Binder edits against a Gammaproteobacteria GNAT family N-acetyltransferase

The target is a GNAT family N-acetyltransferase from Gammaproteobacteria.

Target sequence: MKIETAQQTDLANIQALVADTSEHDVLPLLSEEGRQVYQEHVVGSLASTLDPKTYVSIKAELDGQLVGYASLRDGNYLTHLFVSKSSQGSGLGKALLKALLSGTENEQVTLRSSINAVSFYQKHGFVATGPEDQVHGIRFVPMSWSSNNA

Starting minibinder: NMKKKYIATLYLLNKDEKTGIYLFLLVLEDEKGDFIEPPELVERYKGESDEDFAKRIAAYIYEQFPNYELTIIIKN

Predicted starting complex, target first:
């Protein structure tokens, strides 16, 4: 397994990875029209993450296949962490996260975690900075990592 | 006093008639059309007006971007 900087030529493979990971978790929740909107915007947003002026973006390959993608905006905000279904539970998510955090010069990195991912980030040094708030209808937990505690 | 401007567009993805909760995709872009964050799933509550939904989403966005001028568009 090899982790390295993602390149513009990786875009199609990154888009396929993200689309595949959405098939089982999100798309069943959506109307037919909603699926088209979701895929168009979510997949389309990935092109901007390959601009090295704004993002640090890394990929993981296993036997020539893209199995992971992660990106960090402005050195302090984790925007993406995707692992193929075949590689979930293998420690790849941890490896990608550590690679991004070890490369940053910032003292803090923040993110918005899905409810299902909070325990993963907590195991890797992130601390919730606000509650899960159901009153707002937004299902996330804001979290922060500090280099001083790593 | 010119703030950077962001446009938040809320695209309807699904209506759950059992709960009355509507699922939207939040797309946050700068003036150039570049995505600020990955698109994100958000919910409008049962009985919540579009006006109150927009205010709540604005508050959510301002927690991270307090000094930006925000325009919110809801597409049903």

All structures and binding effects here are predictions drawn from computer-modelled interfaces, with nothing measured.

1. The starting binder is our first template, and it receives p.Leu25Glu and p.Gln64Arg. Its strand residue Leu25 rests against target Tyr38 and His41, and its helix residue Gln64 against target Tyr77. With these edits, the binder is predicted to grip worse, so the template stays. No reliable pose emerges. Putting a charge against two aromatic rings may be costly, though either edit could be responsible.

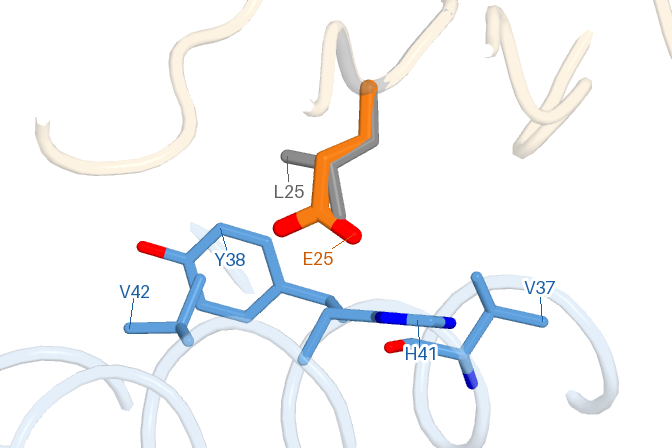
Binder p.Leu25Glu laid onto the template's pose near target Tyr38 and His41, with the old side chain gray, the new one orange and target residues blue. Throughout, dashed lines are the polar contacts of just the one model drawn; only those that persist from model to model count as bonds in the text.

2. This mutant combines p.Leu12Tyr, p.Leu13Tyr and p.Phe35Gln. Binder Leu12 has no lasting contact, while Leu13 touches target Leu30, Gly34 and Val37 and hydrogen-bonds to Ser31. Binder loop residue Phe35 meets target Gly44, Ser45 and Arg73. For predicted binding, the set is very harmful and is dropped. The binder's placement is uncertain, but tyrosine may be too bulky for Leu13's spot.

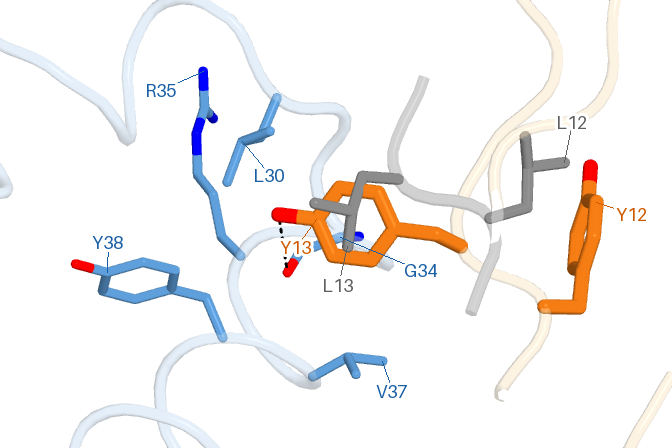
Binder p.Leu13Tyr and p.Leu12Tyr with target Leu30, Gly34, Val37 and Tyr38.

3. Next come p.Pro39Ile, p.Glu43Met and p.Tyr60Glu. Binder Pro39 lies on target His41, Val42 and Ser45, binder Glu43 pairs with target Arg139, and binder Tyr60 touches target Arg112, Ile138 and Phe140. The mutant shows a predicted affinity loss and is discarded. Without a trustworthy pose, the removed salt bridge and a charge beside hydrophobic residues are only suspects.

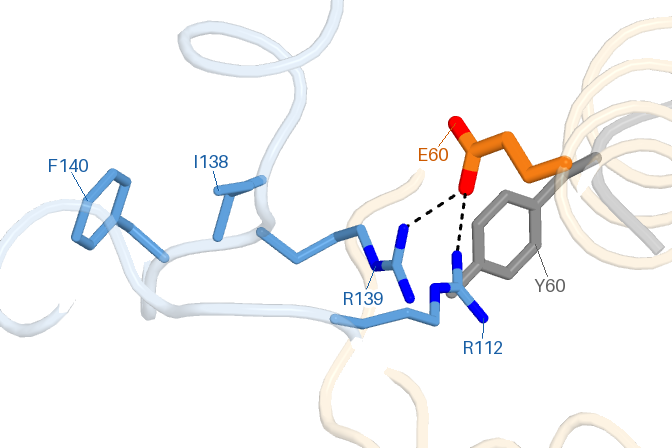
Binder p.Tyr60Glu with target Arg112, Ile138 and Phe140.

4. The edits are p.Tyr45Phe and p.Tyr60Leu. Binder loop residue Tyr45 hydrogen-bonds to the target backbone at His136 and Gly137, and binder helix residue Tyr60 to target Arg112. The pair leaves modelled binding about as it is, and the template stands. Those bonds disappear, but Phe45 touches target His136 and Gly137 and Leu60 keeps target Ile138, suggesting that neither hydroxyl is essential.

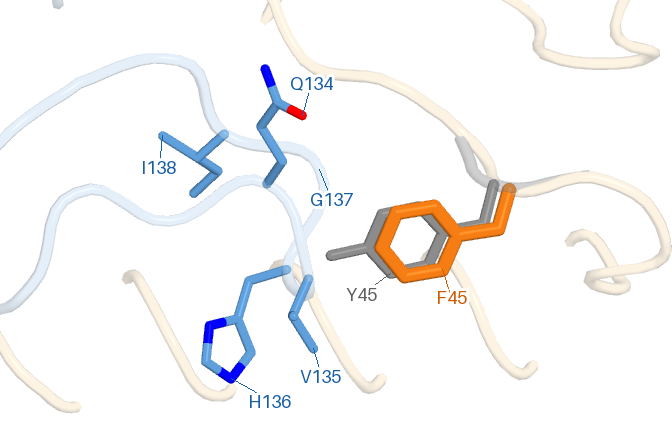
Binder p.Tyr45Phe with target Val135, His136 and Gly137.

5. The binder is altered by p.Glu37Gly, at a loop glutamate that hydrogen-bonds to target Tyr77 and forms a salt bridge with Arg112. Its predicted grip tightens, and this becomes the template. Gly37 only grazes target Tyr77 and Thr79, while binder Tyr60 gains a backbone hydrogen bond to target Arg112. Perhaps relief of crowding or loop strain outweighs the lost bridge.

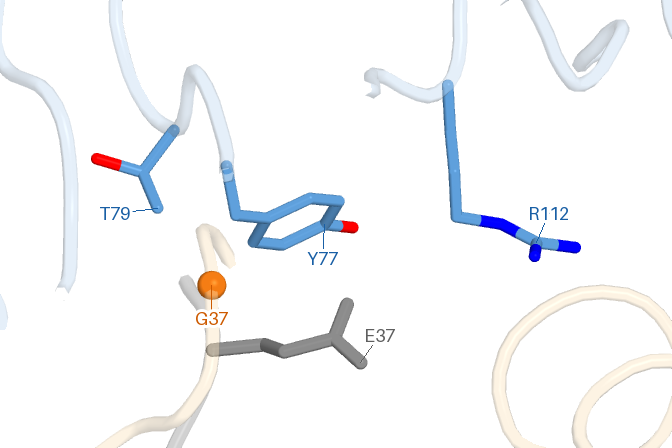
Binder p.Glu37Gly with target Tyr77, Thr79 and Arg112.

6. Now take p.Phe35Pro, p.Ile36Glu and p.Asp52Thr. Binder Phe35 contacts target Ser45, Tyr55 and Arg73, binder Ile36 leans on target Arg73, and Asp52 in the binder's helix has no stable partner. With these edits, the binder is predicted to grip far better and becomes the template. Pro35 sits on target Ser45 and Ser48, Glu36 bonds to target Tyr77 and pairs with Arg112, and Thr52 stays clear. Binder Leu41 also gains a backbone-to-backbone hydrogen bond with target Arg139. A stiffer loop presenting a well-placed acid could explain this, though no edit is isolated.

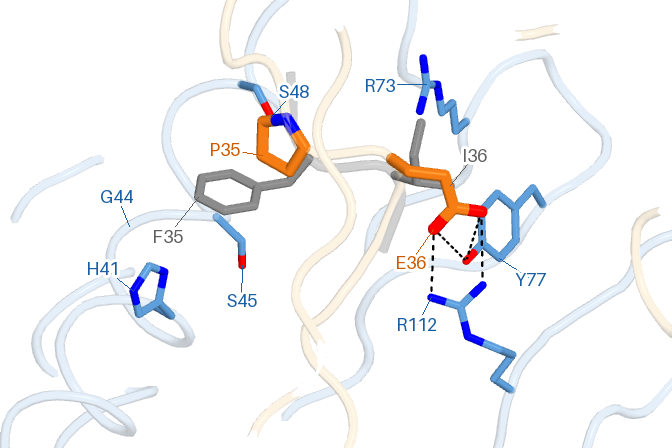
Binder p.Phe35Pro and p.Ile36Glu with target Ser45, Ser48, Arg73, Tyr77 and Arg112.

7. The same loop receives p.Pro35Gln, p.Glu36Val and p.Gly37Glu, replacing the proline on the target's serines, the acid at target Arg112 and the lightly contacting glycine. For computed binding this is very harmful, and the template is unchanged. Gln35 hydrogen-bonds to target Ser45 and Glu37 to target Tyr77, but Val36 keeps only a backbone bond to target Arg73. The loop's salt bridge is gone, so the acid's exact position probably matters.

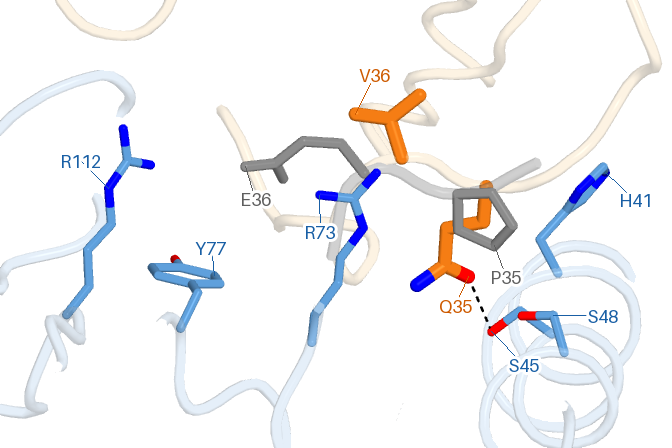
Binder p.Pro35Gln and p.Glu36Val with target Ser45, Ser48, Arg73, Tyr77 and Arg112.

8. This mutant carries p.Leu12Tyr and p.Pro39Gly. Binder Leu12 makes no regular contact, and binder Pro39 rests on target His41 and Val42. The result is a predicted affinity gain, and both edits carry forward. Tyr12 brushes target Val37, and Gly39 has no lasting partner. Binder Asp30 gains a salt bridge with target Arg73, while binder Glu36 rearranges its hydrogen bonds. Glycine may let the loop settle differently, although Tyr12 could contribute.

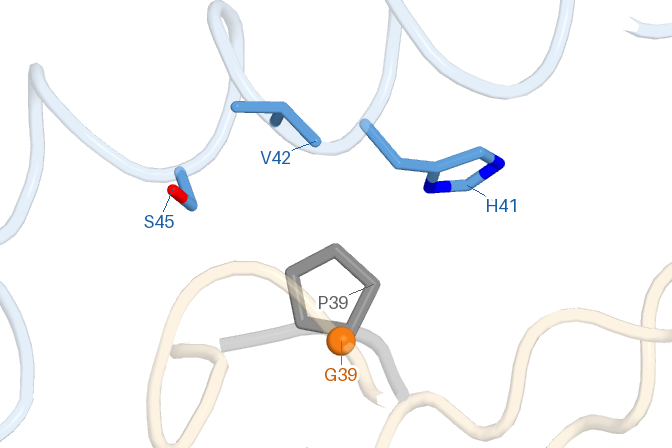
Binder p.Pro39Gly with target His41, Val42 and Ser45.

9. Here p.Phe24Tyr and p.Tyr62Arg change a binder strand and helix, at sites with no persistent target contact. The pair weakens predicted binding and is set aside. Neither new residue engages the target. Binder Glu43 loses its hydrogen bond to target Gln134, but the contacts do not show why.

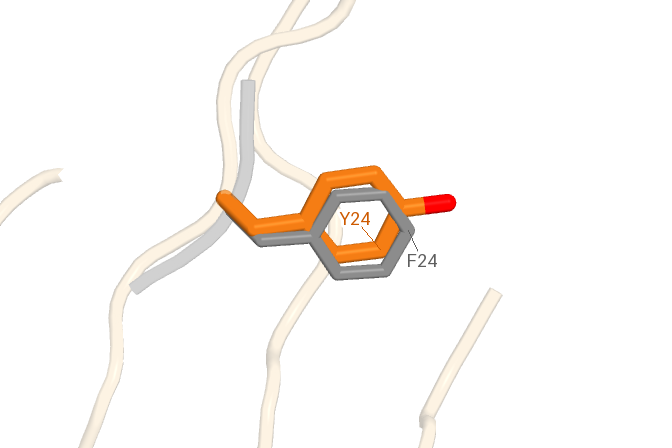
Binder p.Phe24Tyr, with no target residue near enough to draw.

10. The binder is altered by p.Leu25Val, p.Pro38Leu and p.Glu43Leu. Its Leu25 touches target Tyr38 and His41, its Pro38 target Val42 and His80, and its Glu43 target Gln134, Gly137 and Arg139. The modelled grip loosens greatly, so the template stays. The pose shifts, putting Val25 on target Val42 and Leu38 on target Tyr77. Leu43 still touches target Arg139 but cannot pair with its charge. Disturbing several anchors together is the likely cause.

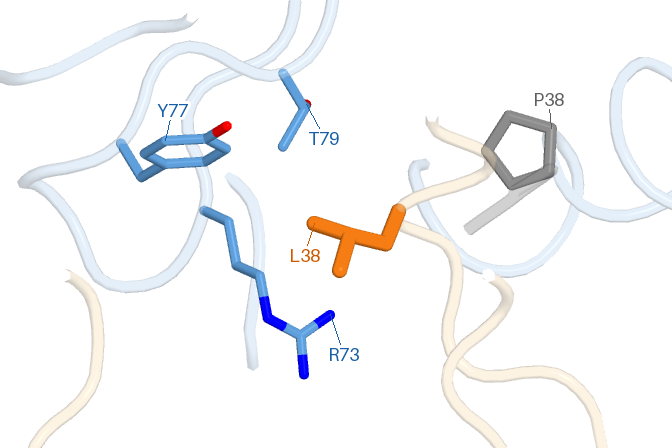
Binder p.Pro38Leu, with the template laid onto the mutant's pose, near target Arg73, Tyr77 and Thr79.

11. Consider p.Leu26Phe, p.Asp34Glu and p.Glu40Asp. Binder Leu26 skims target Phe140, binder Asp34 touches target Ser48, and binder Glu40 pairs with target Arg112 beside Phe140. With these edits, the binder is expected to grip worse and is not kept. Phe26 loses contact, Glu34 only grazes target Ser48, and Asp40 retains its bridge. Binder Asp30's bridge to target Arg73 disappears, so several modest losses may add up.

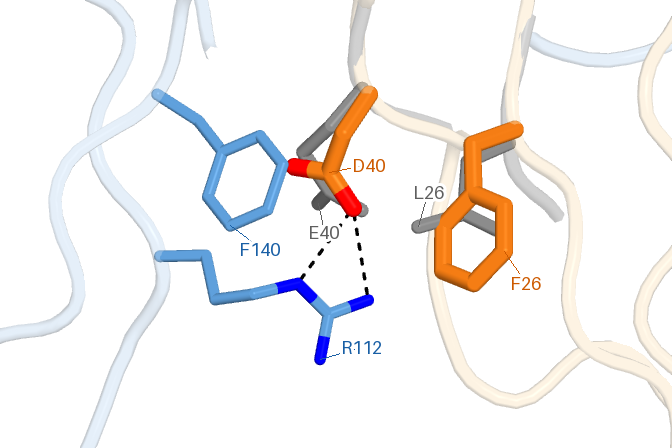
Binder p.Glu40Asp and p.Leu26Phe with target Arg112 and Phe140.

12. The edits are p.Val42Tyr, p.Tyr60Val and p.Gln64Asn. Binder Val42 touches target Phe140, binder Tyr60 covers target Pro131, Ile138 and Phe140, and binder Gln64 meets target Pro142. For predicted binding, the trio is very harmful and is dropped. No dependable pose results. Enlarging one side chain while shortening two plausibly spoils the fit to this hydrophobic patch.

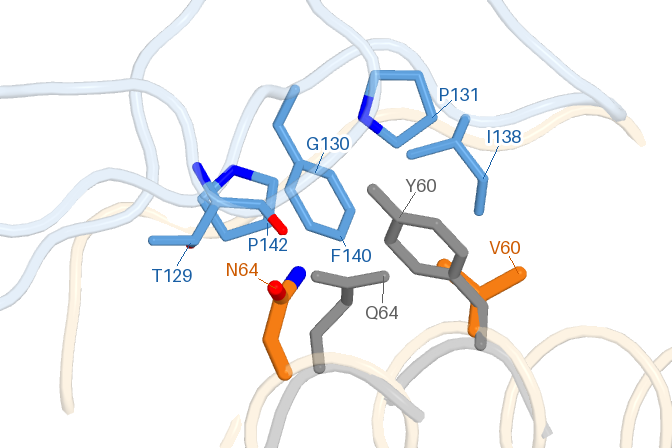
Binder p.Gln64Asn and p.Tyr60Val laid onto the template's pose near target Pro131, Ile138, Phe140 and Pro142.

13. The binder's strands receive p.Leu23Phe, p.Glu40Asn and p.Leu41Tyr. Leu23 touches target Leu29 and Arg139, Glu40 pairs with target Arg112, and Leu41 lies against target Val26 and Arg139. The mutant shows a large predicted affinity loss and is discarded. Its docking is unresolved, but rings may overfill the leucine sites, and asparagine cannot form a salt bridge.

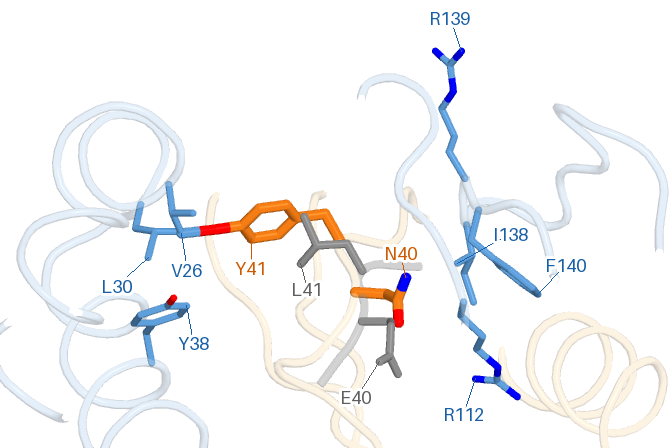
Binder p.Leu41Tyr and p.Glu40Asn with target Val26, Tyr38, Arg112 and Arg139.

14. Next are p.Leu41Lys, p.Tyr45Arg and p.Asn67Gln. Binder Leu41 contacts target Val26 and Arg139, binder Tyr45 bonds to the backbone of target Gly137, and binder Asn67 has no steady partner. The set sharply weakens computed binding, and the template stands. The model cannot place this mutant reliably. Two added positive charges near target Arg139, one at a hydrophobic site, are a likely problem.

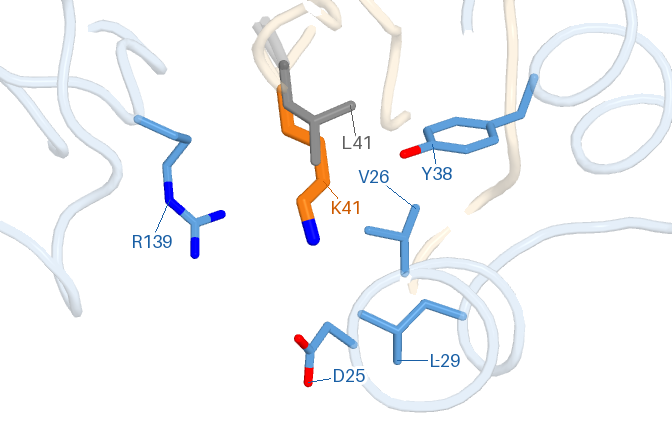
Binder p.Leu41Lys with target Val26, Leu29, Tyr38 and Arg139.

15. The binder is altered by p.Tyr62Arg alone, at a helix site without lasting target contact. Its predicted grip loosens, so the template stays. Arg62 finds no partner either, and binder Tyr45 actually gains packing against target His136 and Gly137. The contacts do not explain the loss.

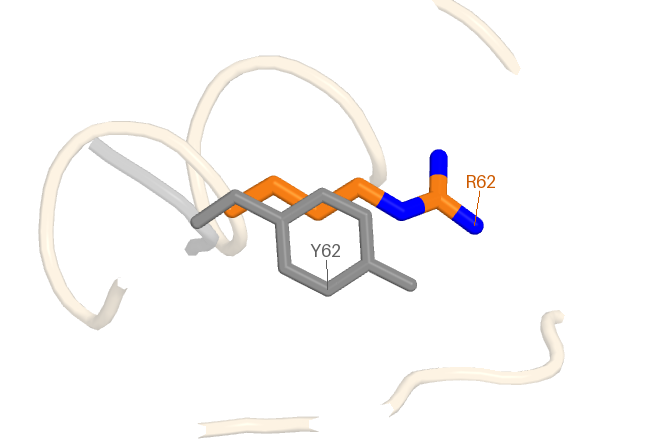
Binder p.Tyr62Arg, with no target residue within drawing range.

16. This mutant joins p.Phe24Tyr, p.Tyr62Arg and the loop edit p.Asn67Asp, all at binder sites lacking stable target contact. With them, the binder is predicted to grip better and becomes the template. The new residues remain unengaged, while binder Asp30, Asp34 and Pro35 gain packing against target Arg73, Tyr55 and Ser48, respectively. Only p.Asn67Asp separates this from mutant 9, so it makes the difference in this background. Its charge might suit the target's arginines at a distance, but no direct contact confirms that.

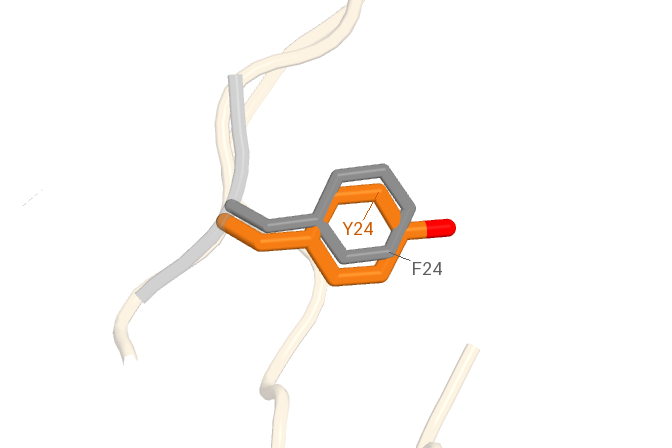
Binder p.Phe24Tyr, with no target residue close enough to appear.

17. The single edit p.Glu40Gln changes the binder strand residue that touches target Phe140 and forms a salt bridge with Arg112. For predicted binding it is harmful, so glutamate stays. Gln40 keeps the packing but offers target Arg112 a hydrogen bond in place of the bridge. With size nearly unchanged, charge is the likely reason.

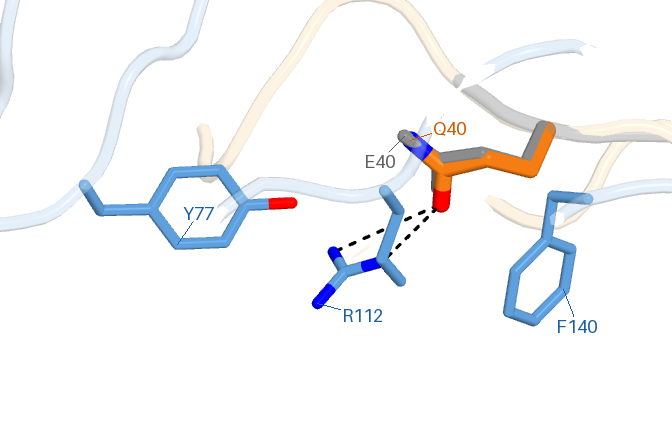
Binder p.Glu40Gln with target Tyr77, Arg112 and Phe140.

18. Here the edits are p.Glu43Arg and p.Phe65Tyr. Binder Glu43 bonds to target Gln134 and Gly137 and pairs with Arg139, while binder loop residue Phe65 rests on target Arg112 and Pro142. The mutant shows a large predicted affinity loss and is dropped. No convincing pose forms. Repulsion between Arg43 and target Arg139 is plausible, though the added hydroxyl may also matter.

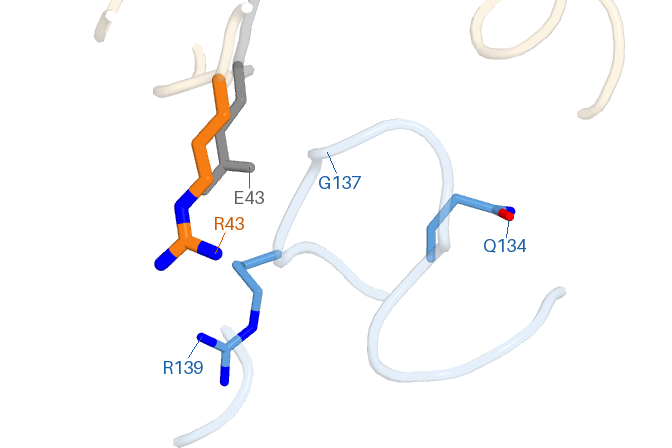
Binder p.Glu43Arg with target Gln134, Gly137 and Arg139.

The best design is mutant 16, which has a confidently modelled interface and is predicted to bind far better than the start. It carries p.Leu12Tyr, p.Phe24Tyr, p.Phe35Pro, p.Ile36Glu, p.Glu37Gly, p.Pro39Gly, p.Asp52Thr, p.Tyr62Arg and p.Asn67Asp.

Final sequence: NMKKKYIATLYYLNKDEKTGIYLYLLVLEDEKGDPEGPGELVERYKGESDETFAKRIAAYIREQFPDYELTIIIKN

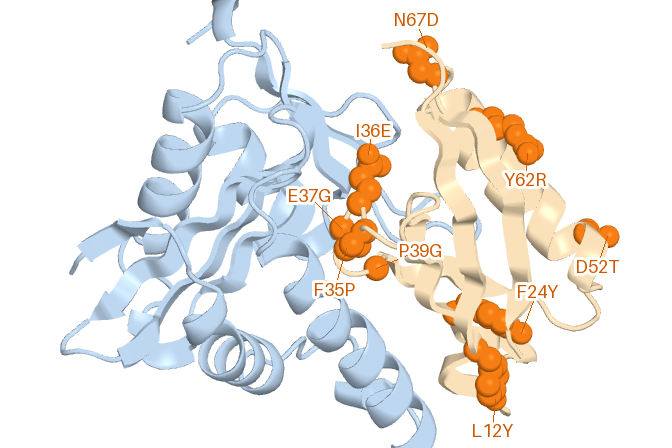
The final complex, with the target pale blue, the binder pale orange and side chains that differ from the start as orange spheres.

The predictions favor a binder that meets this target's arginines with acids: Glu36 and Glu40 at target Arg112, Glu43 at target Arg139, and Asp30 at target Arg73. Glu40 has the cleanest support, since most other evidence comes from combined edits. In the binder's loop they favor proline at 35 and 38 and glycine at 37 and 39. Away from direct contact, they favor aspartate at 67.

They also favor keeping binder leucines 13, 23, 25 and 41 against the target surface around Val26, Leu29, Leu30 and Tyr38. Binder Tyr60, Gln64 and Phe65 cover target Ile138, Phe140 and Pro142, although leucine at 60 is tolerated alongside phenylalanine at 45 in the starting design. The changes to avoid, as modelled, are rings or charges at those four leucines, neutralizing or reversing the interface acids, and moving the loop glutamate from 36 to 37.